# Mutations at the interface of a nanobody and a Streptomyces ricin B lectin domain-containing protein

The surface covered by the nanobody consists of short stretches of strand and the loops around them, and presents aromatic, charged and glycine residues. It belongs to a ricin B lectin domain-containing protein from Streptomyces.

Target sequence: MKSTKNMKRLGLSAGALALGFSALVPTSPAQAAAGGTTFHLVNQATGKCLQMDWEGEKITQAKCKNTKKQWWGNWGGKLYSEYNRASWCMAHSGKEKALYARNCSDSQVWGWTSLKPNAKTSIASAKCGYLKVVDGKVKCGKRTGIGSEPGRKKMTWIIKY

Starting nanobody: QVQLVESGGGLVQTGDSLRLSCAASGRTFSIYVMGWFRQAPGKERELVAAINPDGSLTYYADFAKGRFTISRDNAKNMLYLRMSSLKPEDTAVYYCAAIEGPRGYKTASAYDYWGQGTQVTVSS

Co-folded model of the target and the binder:
Amino acid sequence: MKSTKNMKRLGLSAGALALGFSALVPTSPAQAAAGGTTFHLVNQATGKCLQMDWEGEKITQAKCKNTKKQWWGNWGGKLYSEYNRASWCMAHSGKEKALYARNCSDSQVWGWTSLKPNAKTSIASAKCGYLKVVDGKVKCGKRTGIGSEPGRKKMTWIIKY
Amino acid sequence: QVQLVESGGGLVQTGDSLRLSCAASGRTFSIYVMGWFRQAPGKERELVAAINPDGSLTYYADFAKGRFTISRDNAKNMLYLRMSSLKPEDTAVYYCAAIEGPRGYKTASAYDYWGQGTQVTVSS
Repeated sequence: MKSTKNMKRLGLSAGALALGFSALVPTSPAQAAAGGTTFHLVNQATGKCLQMDWEGEKITQAKCKNTKKQWWGNWGGKLYSEYNRASWCMAHSGKEKALYARNCSDSQVWGWTSLKPNAKTSIASAKCGYLKVVDGKVKCGKRTGIGSEPGRKKMTWIIKY
Repeated sequence: QVQLVESGGGLVQTGDSLRLSCAASGRTFSIYVMGWFRQAPGKERELVAAINPDGSLTYYADFAKGRFTISRDNAKNMLYLRMSSLKPEDTAVYYCAAIEGPRGYKTASAYDYWGQGTQVTVSS
């Protein structure tokens, strides 16, 4: 039953964020998968790895390599990098905006569809939406490519331990 | 290297509170992820809680959530575990431990430095 009124009233951003976050949280056993291990997050569309440089700088992507900047971990739902001994966490600055390295007390919890090795996963935060790469830039926000595989790859991350 | 010495263990009754301390010396305390582990007779050493170098991230095992609080004071080179609502099941030797870097912080085998342990006994 698809009513134009119901589709408009549900609002994609509010409803999608709540449903997406809720759906990701129940399927994300962060404590079990972490074990304190770290991993690369490879964007399926670009083949590049999520990277944290230093406090206050944007979260980026770069050619995958064995650098502390690209080894990520999940600590209580917060995403840290090994670069500064887990003192900085990925924090969003709003929908469709860049993410930054911030003190972990100022960062947000991220939900996952899977934490299994080599899994294709979506990663999201309630107030921002899905972690994605658009035009080479890392951001969070609306789902990409609804009904399109190339668009879905922009917000799909492969977990490499 | 860092040397770790626990204190504050003892015999207490069910429902009591107890604070364990871990004094660190040697290399700079503030670079380490710190953990509290416990080992009951006949059981493997298990994580109780962990804390990142600046104290902004904490982790608790399920049995510790809501009852135990890990904290650190980098100026004094001290790690703490405040335990409340103690139960007989909490009876164990408690160890503090340190690793440089966050990889493996939930797993005892990843920790490079260990204290000698302090006994906590909770009677009925």

Structures and effects alike are computed rather than measured, each effect coming from a comparison of predicted interfaces. Numbering is sequential along each chain and follows no antibody scheme. Each mutant is built from the best design so far, called the incumbent.

In the starting model, the binder's Val33, Asn52, Leu57, Tyr59 and Tyr105 gather around target Trp75. Binder Ile31 and Pro53 rest against target Arg85, which forms a salt bridge with binder Glu100. Further along CDR3, Arg103 pairs with target Glu82, and the residues after it follow the target loop at Gly35 and Gly36.

## CDR2 and the edge of the glycine loop

The first mutant carries D54P/K106R, and its predicted affinity for the target improves. In CDR2, Asp54 hydrogen-bonds to target Asn103, whereas Pro54 lies against target Ser87. In CDR3, Arg106 keeps both the positive charge of lysine and its contact with target Gly35. Proline may steady the CDR2 turn enough to repay the lost hydrogen bond, although neither mutation is tested alone. Both are carried forward.

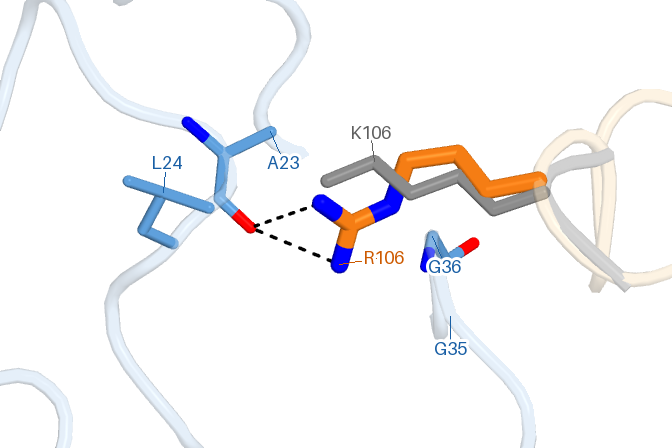
K106R near target Gly35 and Gly36, with the old binder laid onto the new pose, the old side chain in gray, the new one in orange and target residues in blue. In every panel, a dashed line is a polar contact in that particular model; the text counts only contacts that most of the models share.

What L57M/R106Q does is strengthen predicted binding. Binder Leu57 touches target Trp75, Lys78, Cys89 and Cys104, and Met57 keeps these neighbors while also reaching Tyr80 and Ala86. Its longer, unbranched side chain plausibly adapts better to this largely nonpolar patch. Binder Gln106 retains the contact with target Gly35, adds a main-chain hydrogen bond to it and extends to Gly36. Either site could supply the gain, and this mutant becomes the incumbent.

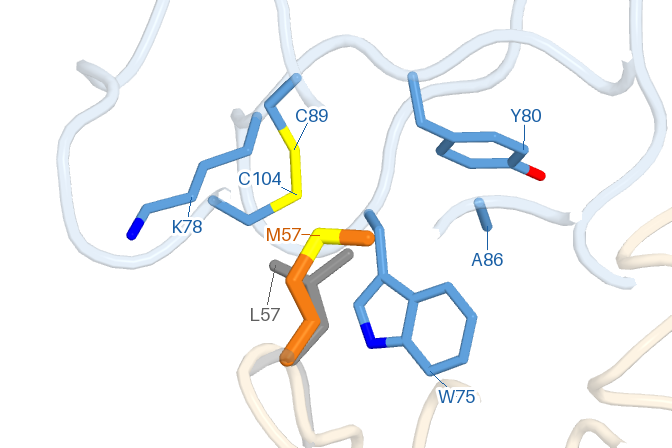
L57M among target Trp75, Lys78, Tyr80, Ala86, Cys89 and Cys104.

## CDR3 and the surroundings of target Trp75

The predicted outcome of E100D/R103F/Y105E/T107E is a large loss of binding. The mutant cannot be placed reliably on the target, so only the old contacts offer an explanation. Binder Phe103 cannot reproduce arginine's salt bridge to target Glu82 or its hydrogen bond to Thr38, and the shorter Asp100 may fall short of target Arg85. Binder Glu105 puts a charge where a ring meets target Gly36 and Trp75, while Glu107 replaces a threonine that only grazes target Gly35.

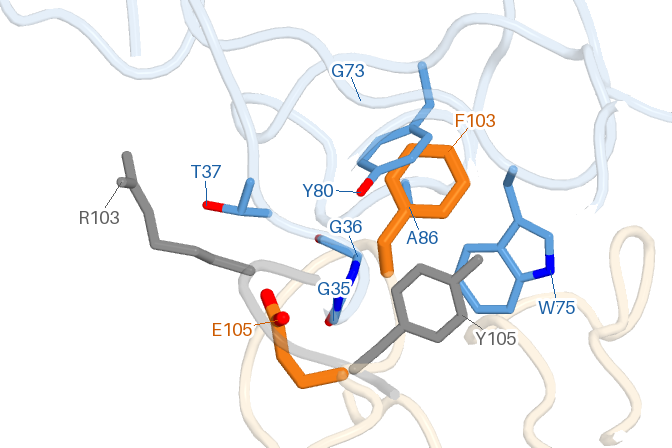
R103F and Y105E, laid onto the earlier pose, near target Gly35, Gly36, Trp75 and Tyr80.

For binding to the target, T58L/Y59V/R103H/Y105E is predicted to be very harmful. No dependable bound arrangement emerges. In the incumbent, Tyr59 and Tyr105 both lean on target Trp75, so replacing them probably strips away much of its aromatic packing. Binder His103 is shorter than arginine and mostly neutral, making it a poor salt-bridge partner for target Glu82. Binder Thr58 bonds to target Trp75 through its backbone, which leucine could in principle also do.

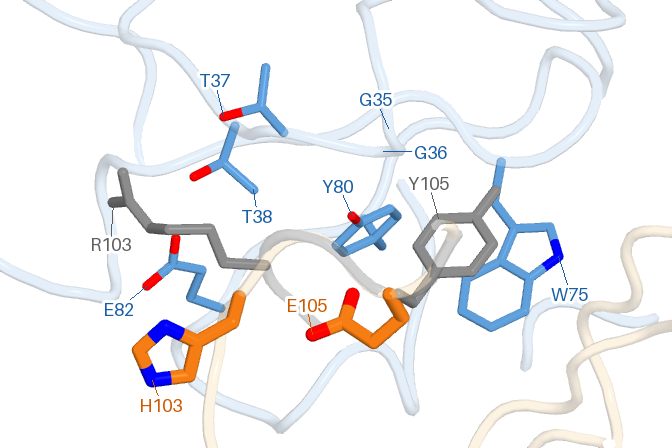
R103H and Y105E, overlaid on the earlier pose, with target Gly36, Thr38, Trp75 and Glu82.

The V33I/A50T/G104N/Y105S mutant is built from the incumbent and is predicted to be much the weaker binder. Ser105 gives up tyrosine's packing against target Gly36 and Trp75, and binder Ile33 and Thr50 only brush Trp75. The main-chain hydrogen bond between binder Gly104 and target Gly36 gives way to bonds from Asn104 and Ser105 to target Gly35. Binder Gln106 loses its own bond to Gly35 and its contact with Gly36, and Met57 parts from target Tyr80. CDR3 appears to slip along the target loop, and its new hydrogen bonds seem not to compensate for the lost packing.

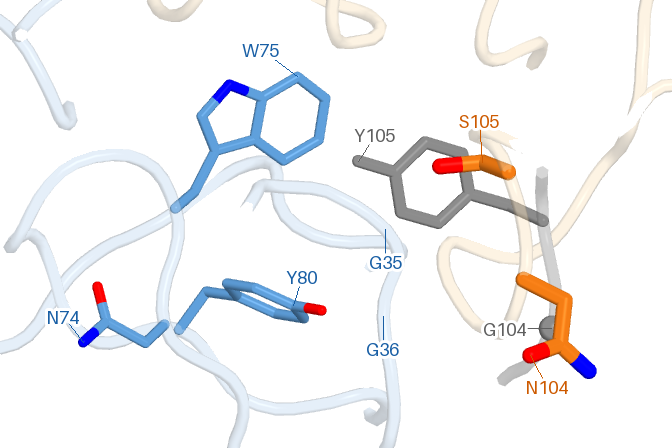
Y105S and G104N beside target Gly35, Gly36, Trp75 and Tyr80.

Adding I51F/M57N/G104S/Y105V to the binder should make binding far weaker. The modelled complex is too uncertain to show new contacts. Binder Asn57 is short and polar, probably a poor substitute for methionine among target Trp75, Tyr80 and the cysteines. Binder Val105 lacks the ring that covers target Trp75, and Ser104 may restrict the backbone that bonds to target Gly36. Phe51 adds bulk at a binder position with only marginal target contact.

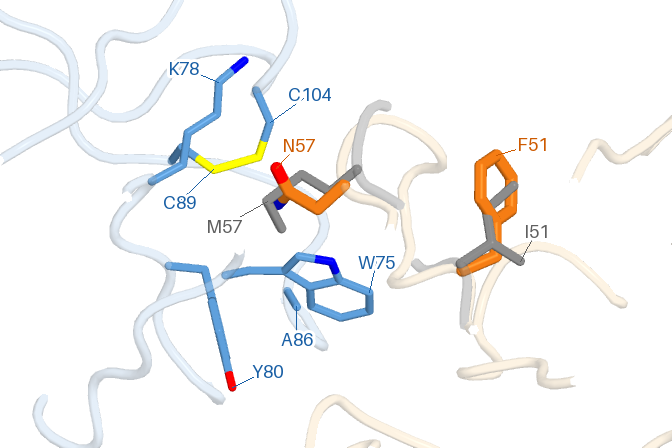
M57N and I51F, laid onto the earlier pose, near target Trp75, Lys78, Tyr80 and Cys104.

## The target loops at Arg85 and Gly35

With I31W/P53E/Y59S/E100Q, predicted affinity worsens sharply. The binder has no well-defined placement, but several of these positions normally enclose target Arg85. Neutral Gln100 cannot keep the binder's salt bridge to it, while Trp31 and Glu53 reshape the nonpolar surface beside it. Any attraction between Glu53 and the target arginine is apparently insufficient. Y59S also removes a ring from target Trp75.

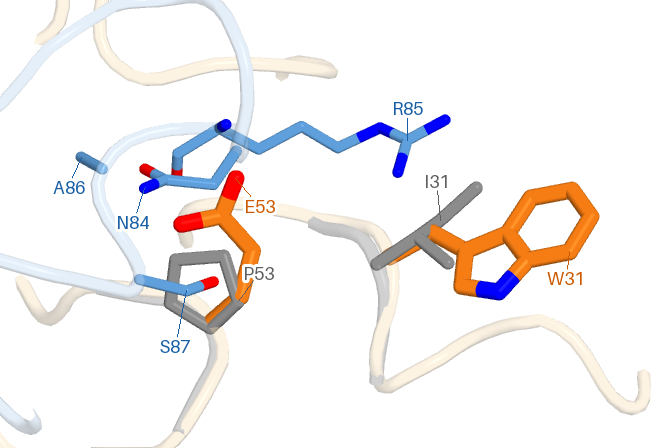
P53E and I31W, overlaid on the earlier pose, near target Asn84, Arg85, Ala86 and Ser87.

What G101S/Q106G does is reduce predicted binding. Binder Gly101 lightly touches target Arg85, whereas Ser101 finds no consistent partner. Binder Gly106 only skims target Ala34 and Gly35, losing glutamine's packing and main-chain hydrogen bond, although Tyr105 gains a contact with Gly35. A side chain at binder position 106 may help hold the backbone in a bonding conformation, but the serine could also contribute to the loss.

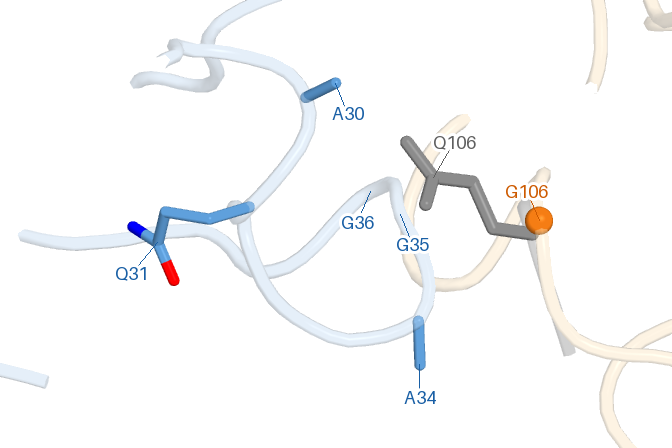
Q106G beside target Ala34, Gly35 and Gly36.

The computed outcome of V33K/S56V/P102I/R103Y is a large loss of binding. No trustworthy new contacts can be assigned. Binder Lys33 brings a long, charged side chain to valine's place against target Trp75. Binder Ile102 removes the rigid proline that sits among target Tyr80, Glu82, Arg85 and Ala86, and Tyr103 forfeits the charge that pairs with Glu82. Binder Ser56 is peripheral, so its contacts say little about the result.

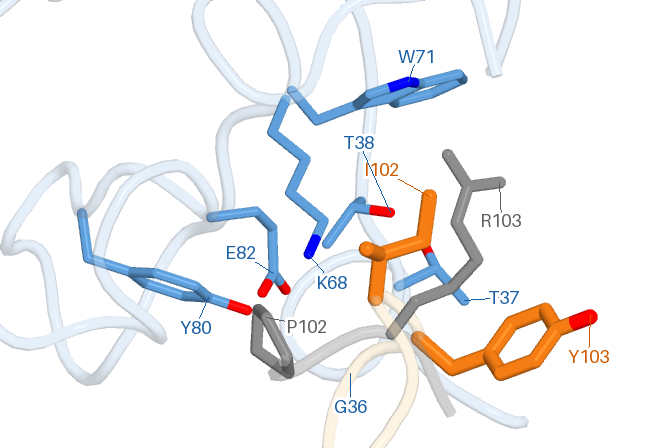
P102I and R103Y with target Thr38, Tyr80 and Glu82.

For predicted binding, S56I/Y105R is strongly detrimental. The mutant's position on the target is unresolved. Arginine can stack on tryptophan, but binder Arg105 is flexible and charged, and may not reproduce tyrosine's fit against target Gly36 and Trp75. Binder Ile56 may also crowd the rim where serine just reaches target Ser87, Asn103, Cys104 and Ser105.

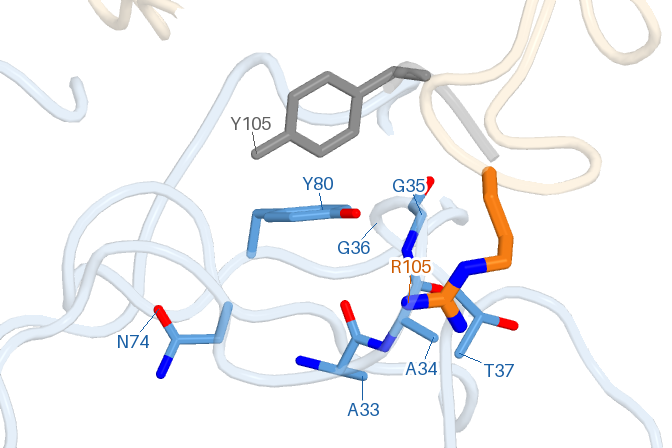
Y105R, laid onto the earlier pose, near target Gly35, Gly36, Asn74 and Tyr80.

Built from the incumbent, the R103I/T107S mutant is expected to bind far more weakly. It too lacks a reliable bound model. T107S is a conservative change at a position that scarcely meets target Gly35, so suspicion falls mainly on binder Ile103. Its hydrocarbon side chain can replace neither arginine's hydrogen bond to target Thr38 nor its salt bridge to Glu82.

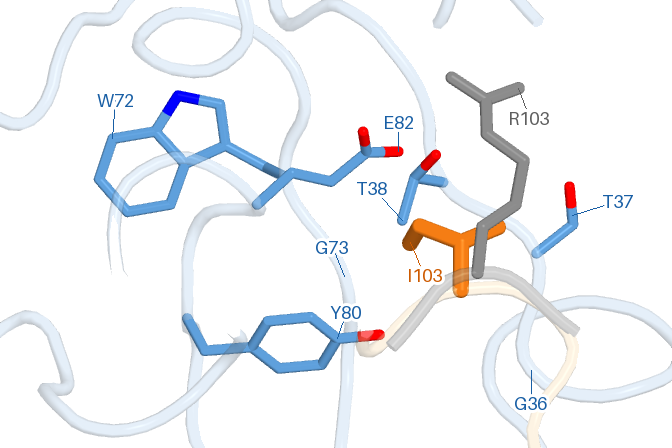
R103I, overlaid on the earlier pose, near target Thr37, Thr38, Tyr80 and Glu82.

## The aromatic patch and its polar border

Adding S56G/M57L/Y59T/Y105G should weaken binding greatly. The prediction leaves the binding mode unsettled. Leu57 is compatible with the interface in earlier designs, so that reversion alone is an unlikely explanation. The loss of binder Tyr59 and Tyr105 from target Trp75 is a more plausible cause, perhaps compounded by new glycines that loosen CDR2 and CDR3.

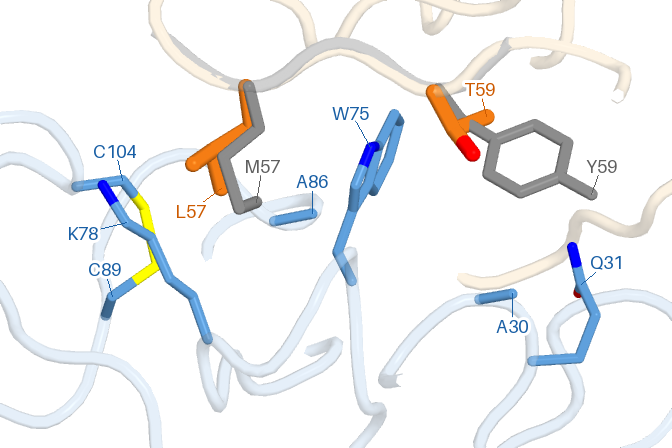
M57L and Y59T, laid onto the earlier pose, near target Trp75, Lys78, Cys89 and Cys104.

With V33I/P102A/R103N/T107R, predicted affinity improves greatly. Binder Ile33 keeps valine's contact with target Trp75 and adds Ala86. Binder Ala102 packs less widely than proline, retaining target Glu82 and Arg85, but its backbone now hydrogen-bonds to Tyr80, possibly because alanine has the amide hydrogen that proline lacks. Binder Asn103 gives up the salt bridge to target Glu82 and settles against Thr38, bonding to both its backbone and its side chain. Where Thr107 hardly reaches the target, Arg107 lies along Gly35 and hydrogen-bonds to Thr37 and the backbone of Ala34.

Elsewhere, binder Ala50 closes on target Trp75 and Glu100 adds a backbone hydrogen bond to target Arg85, while binder Met57 and Gln106 lose touch with target Ala86 and Gly36, respectively. Better polar complementarity along CDR3 is a reasonable explanation, but no single mutation can be credited. All four pass into the new incumbent.

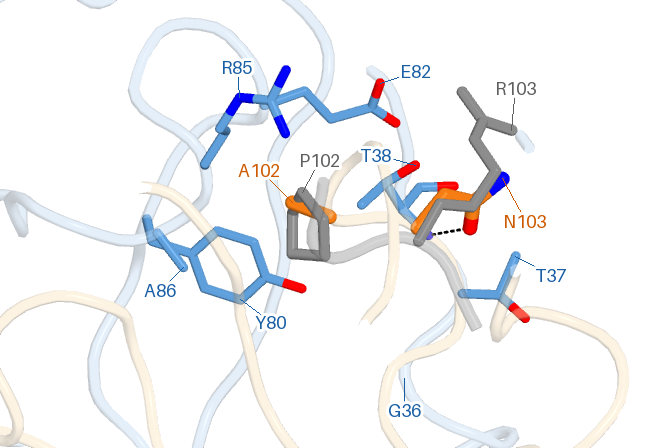
P102A and R103N with target Thr38, Tyr80, Glu82 and Arg85.

What P53Q/N103R does is cut predicted binding severely. No credible pose shows whether Arg103 regains its former partners. The reversion removes asparagine's close fit to target Thr38, and the longer arginine may not suit the remodelled CDR3. Earlier designs accommodate arginine here, however, so the loss of binder Pro53, which touches target Arg85 and may shape CDR2, could matter as much or more.

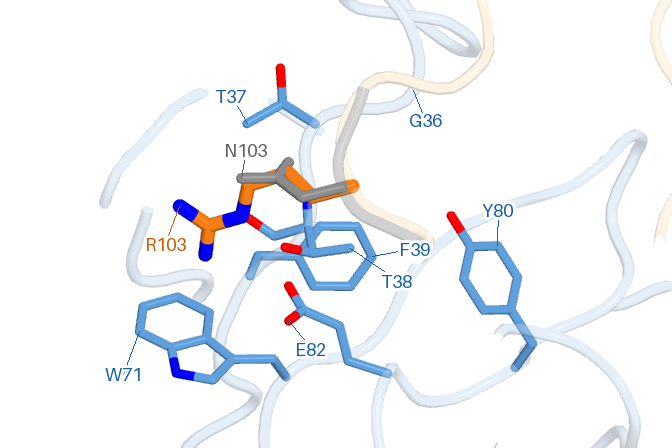
N103R, overlaid on the earlier pose, near target Thr37, Thr38, Tyr80 and Glu82.

The expected outcome of N52E/A102K is a steep loss of binding. The new contacts remain uncertain. Binder Asn52 sits against target Trp75 and Ala86 and hydrogen-bonds to the Ala86 backbone; glutamate is longer, charged and has no side-chain donor. Binder Lys102 might pair with target Glu82, but it also brings bulk and positive charge close to target Arg85.

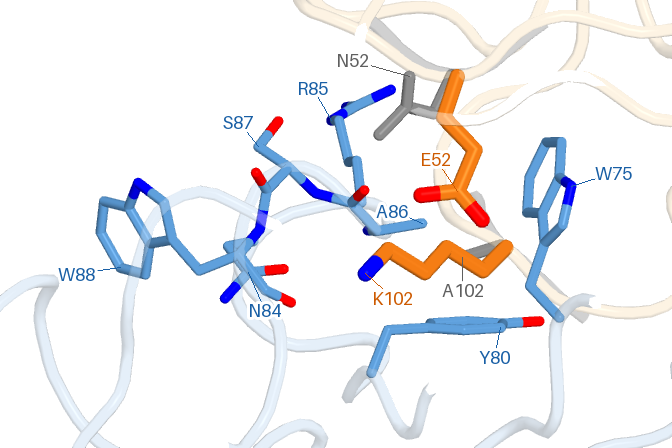
A102K and N52E, laid onto the earlier pose, near target Trp75, Tyr80, Arg85 and Ala86.

For binding to the target, P54F/Y105F is predicted to be highly damaging. The complex is not modelled with confidence. Binder Phe54 replaces a compact, rigid residue next to target Ser87 and may disturb the CDR2 turn. Binder Phe105 keeps the ring that meets target Gly36 and Trp75 and loses only the hydroxyl. The old contacts reveal no specific role for that group, and the two effects cannot be separated.

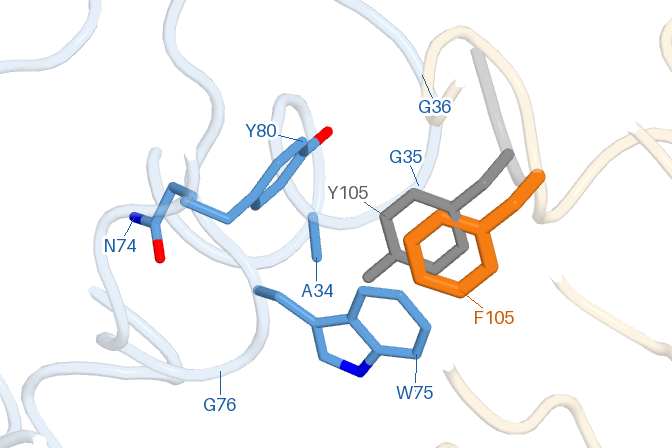
Y105F beside target Gly36, Asn74, Trp75 and Tyr80.

## The interface as a whole

The best design carries V33I/D54P/L57M/P102A/R103N/K106Q/T107R relative to the start. It is predicted to bind far better than the starting nanobody, and its interface is modelled with confidence.

Final nanobody: QVQLVESGGGLVQTGDSLRLSCAASGRTFSIYIMGWFRQAPGKERELVAAINPPGSMTYYADFAKGRFTISRDNAKNMLYLRMSSLKPEDTAVYYCAAIEGANGYQRASAYDYWGQGTQVTVSS

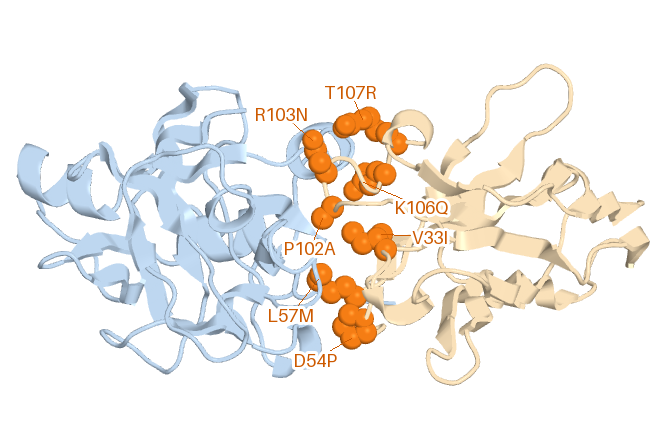
The final complex, with the target in pale blue, the binder in pale orange and the side chains that differ from the start as orange spheres.

The predictions favor a nonpolar and aromatic enclosure for target Trp75, formed by binder Ile33, Ala50, Met57, Tyr59 and Tyr105, with Asn52 linking it to the backbone of target Ala86. At target Arg85 they favor the charge of binder Glu100, flanked by Ile31 and Pro53, with Pro54 nearby against target Ser87. Along CDR3, the preferred combination is a small residue at 102 whose backbone can bond to target Tyr80, a compact polar amide at 103 for target Thr38, Gly104 and Gln106 for main-chain pairing with the target's glycines, and a long hydrogen-bond donor at 107.

The predictions disfavor mutants that put hydrophobic or aromatic side chains at binder position 103, introduce charges around target Trp75, or replace binder Pro53, Tyr59, Glu100 or Gly104. Every mutant lacking binder Tyr105 fares far worse, even the one with phenylalanine. Because all mutations are tested in groups, these preferences apply most securely to combinations: those that preserve the packing around target Trp75 and the salt bridge to Arg85 while adding hydrogen bonds to the target loop from Ala34 to Thr38.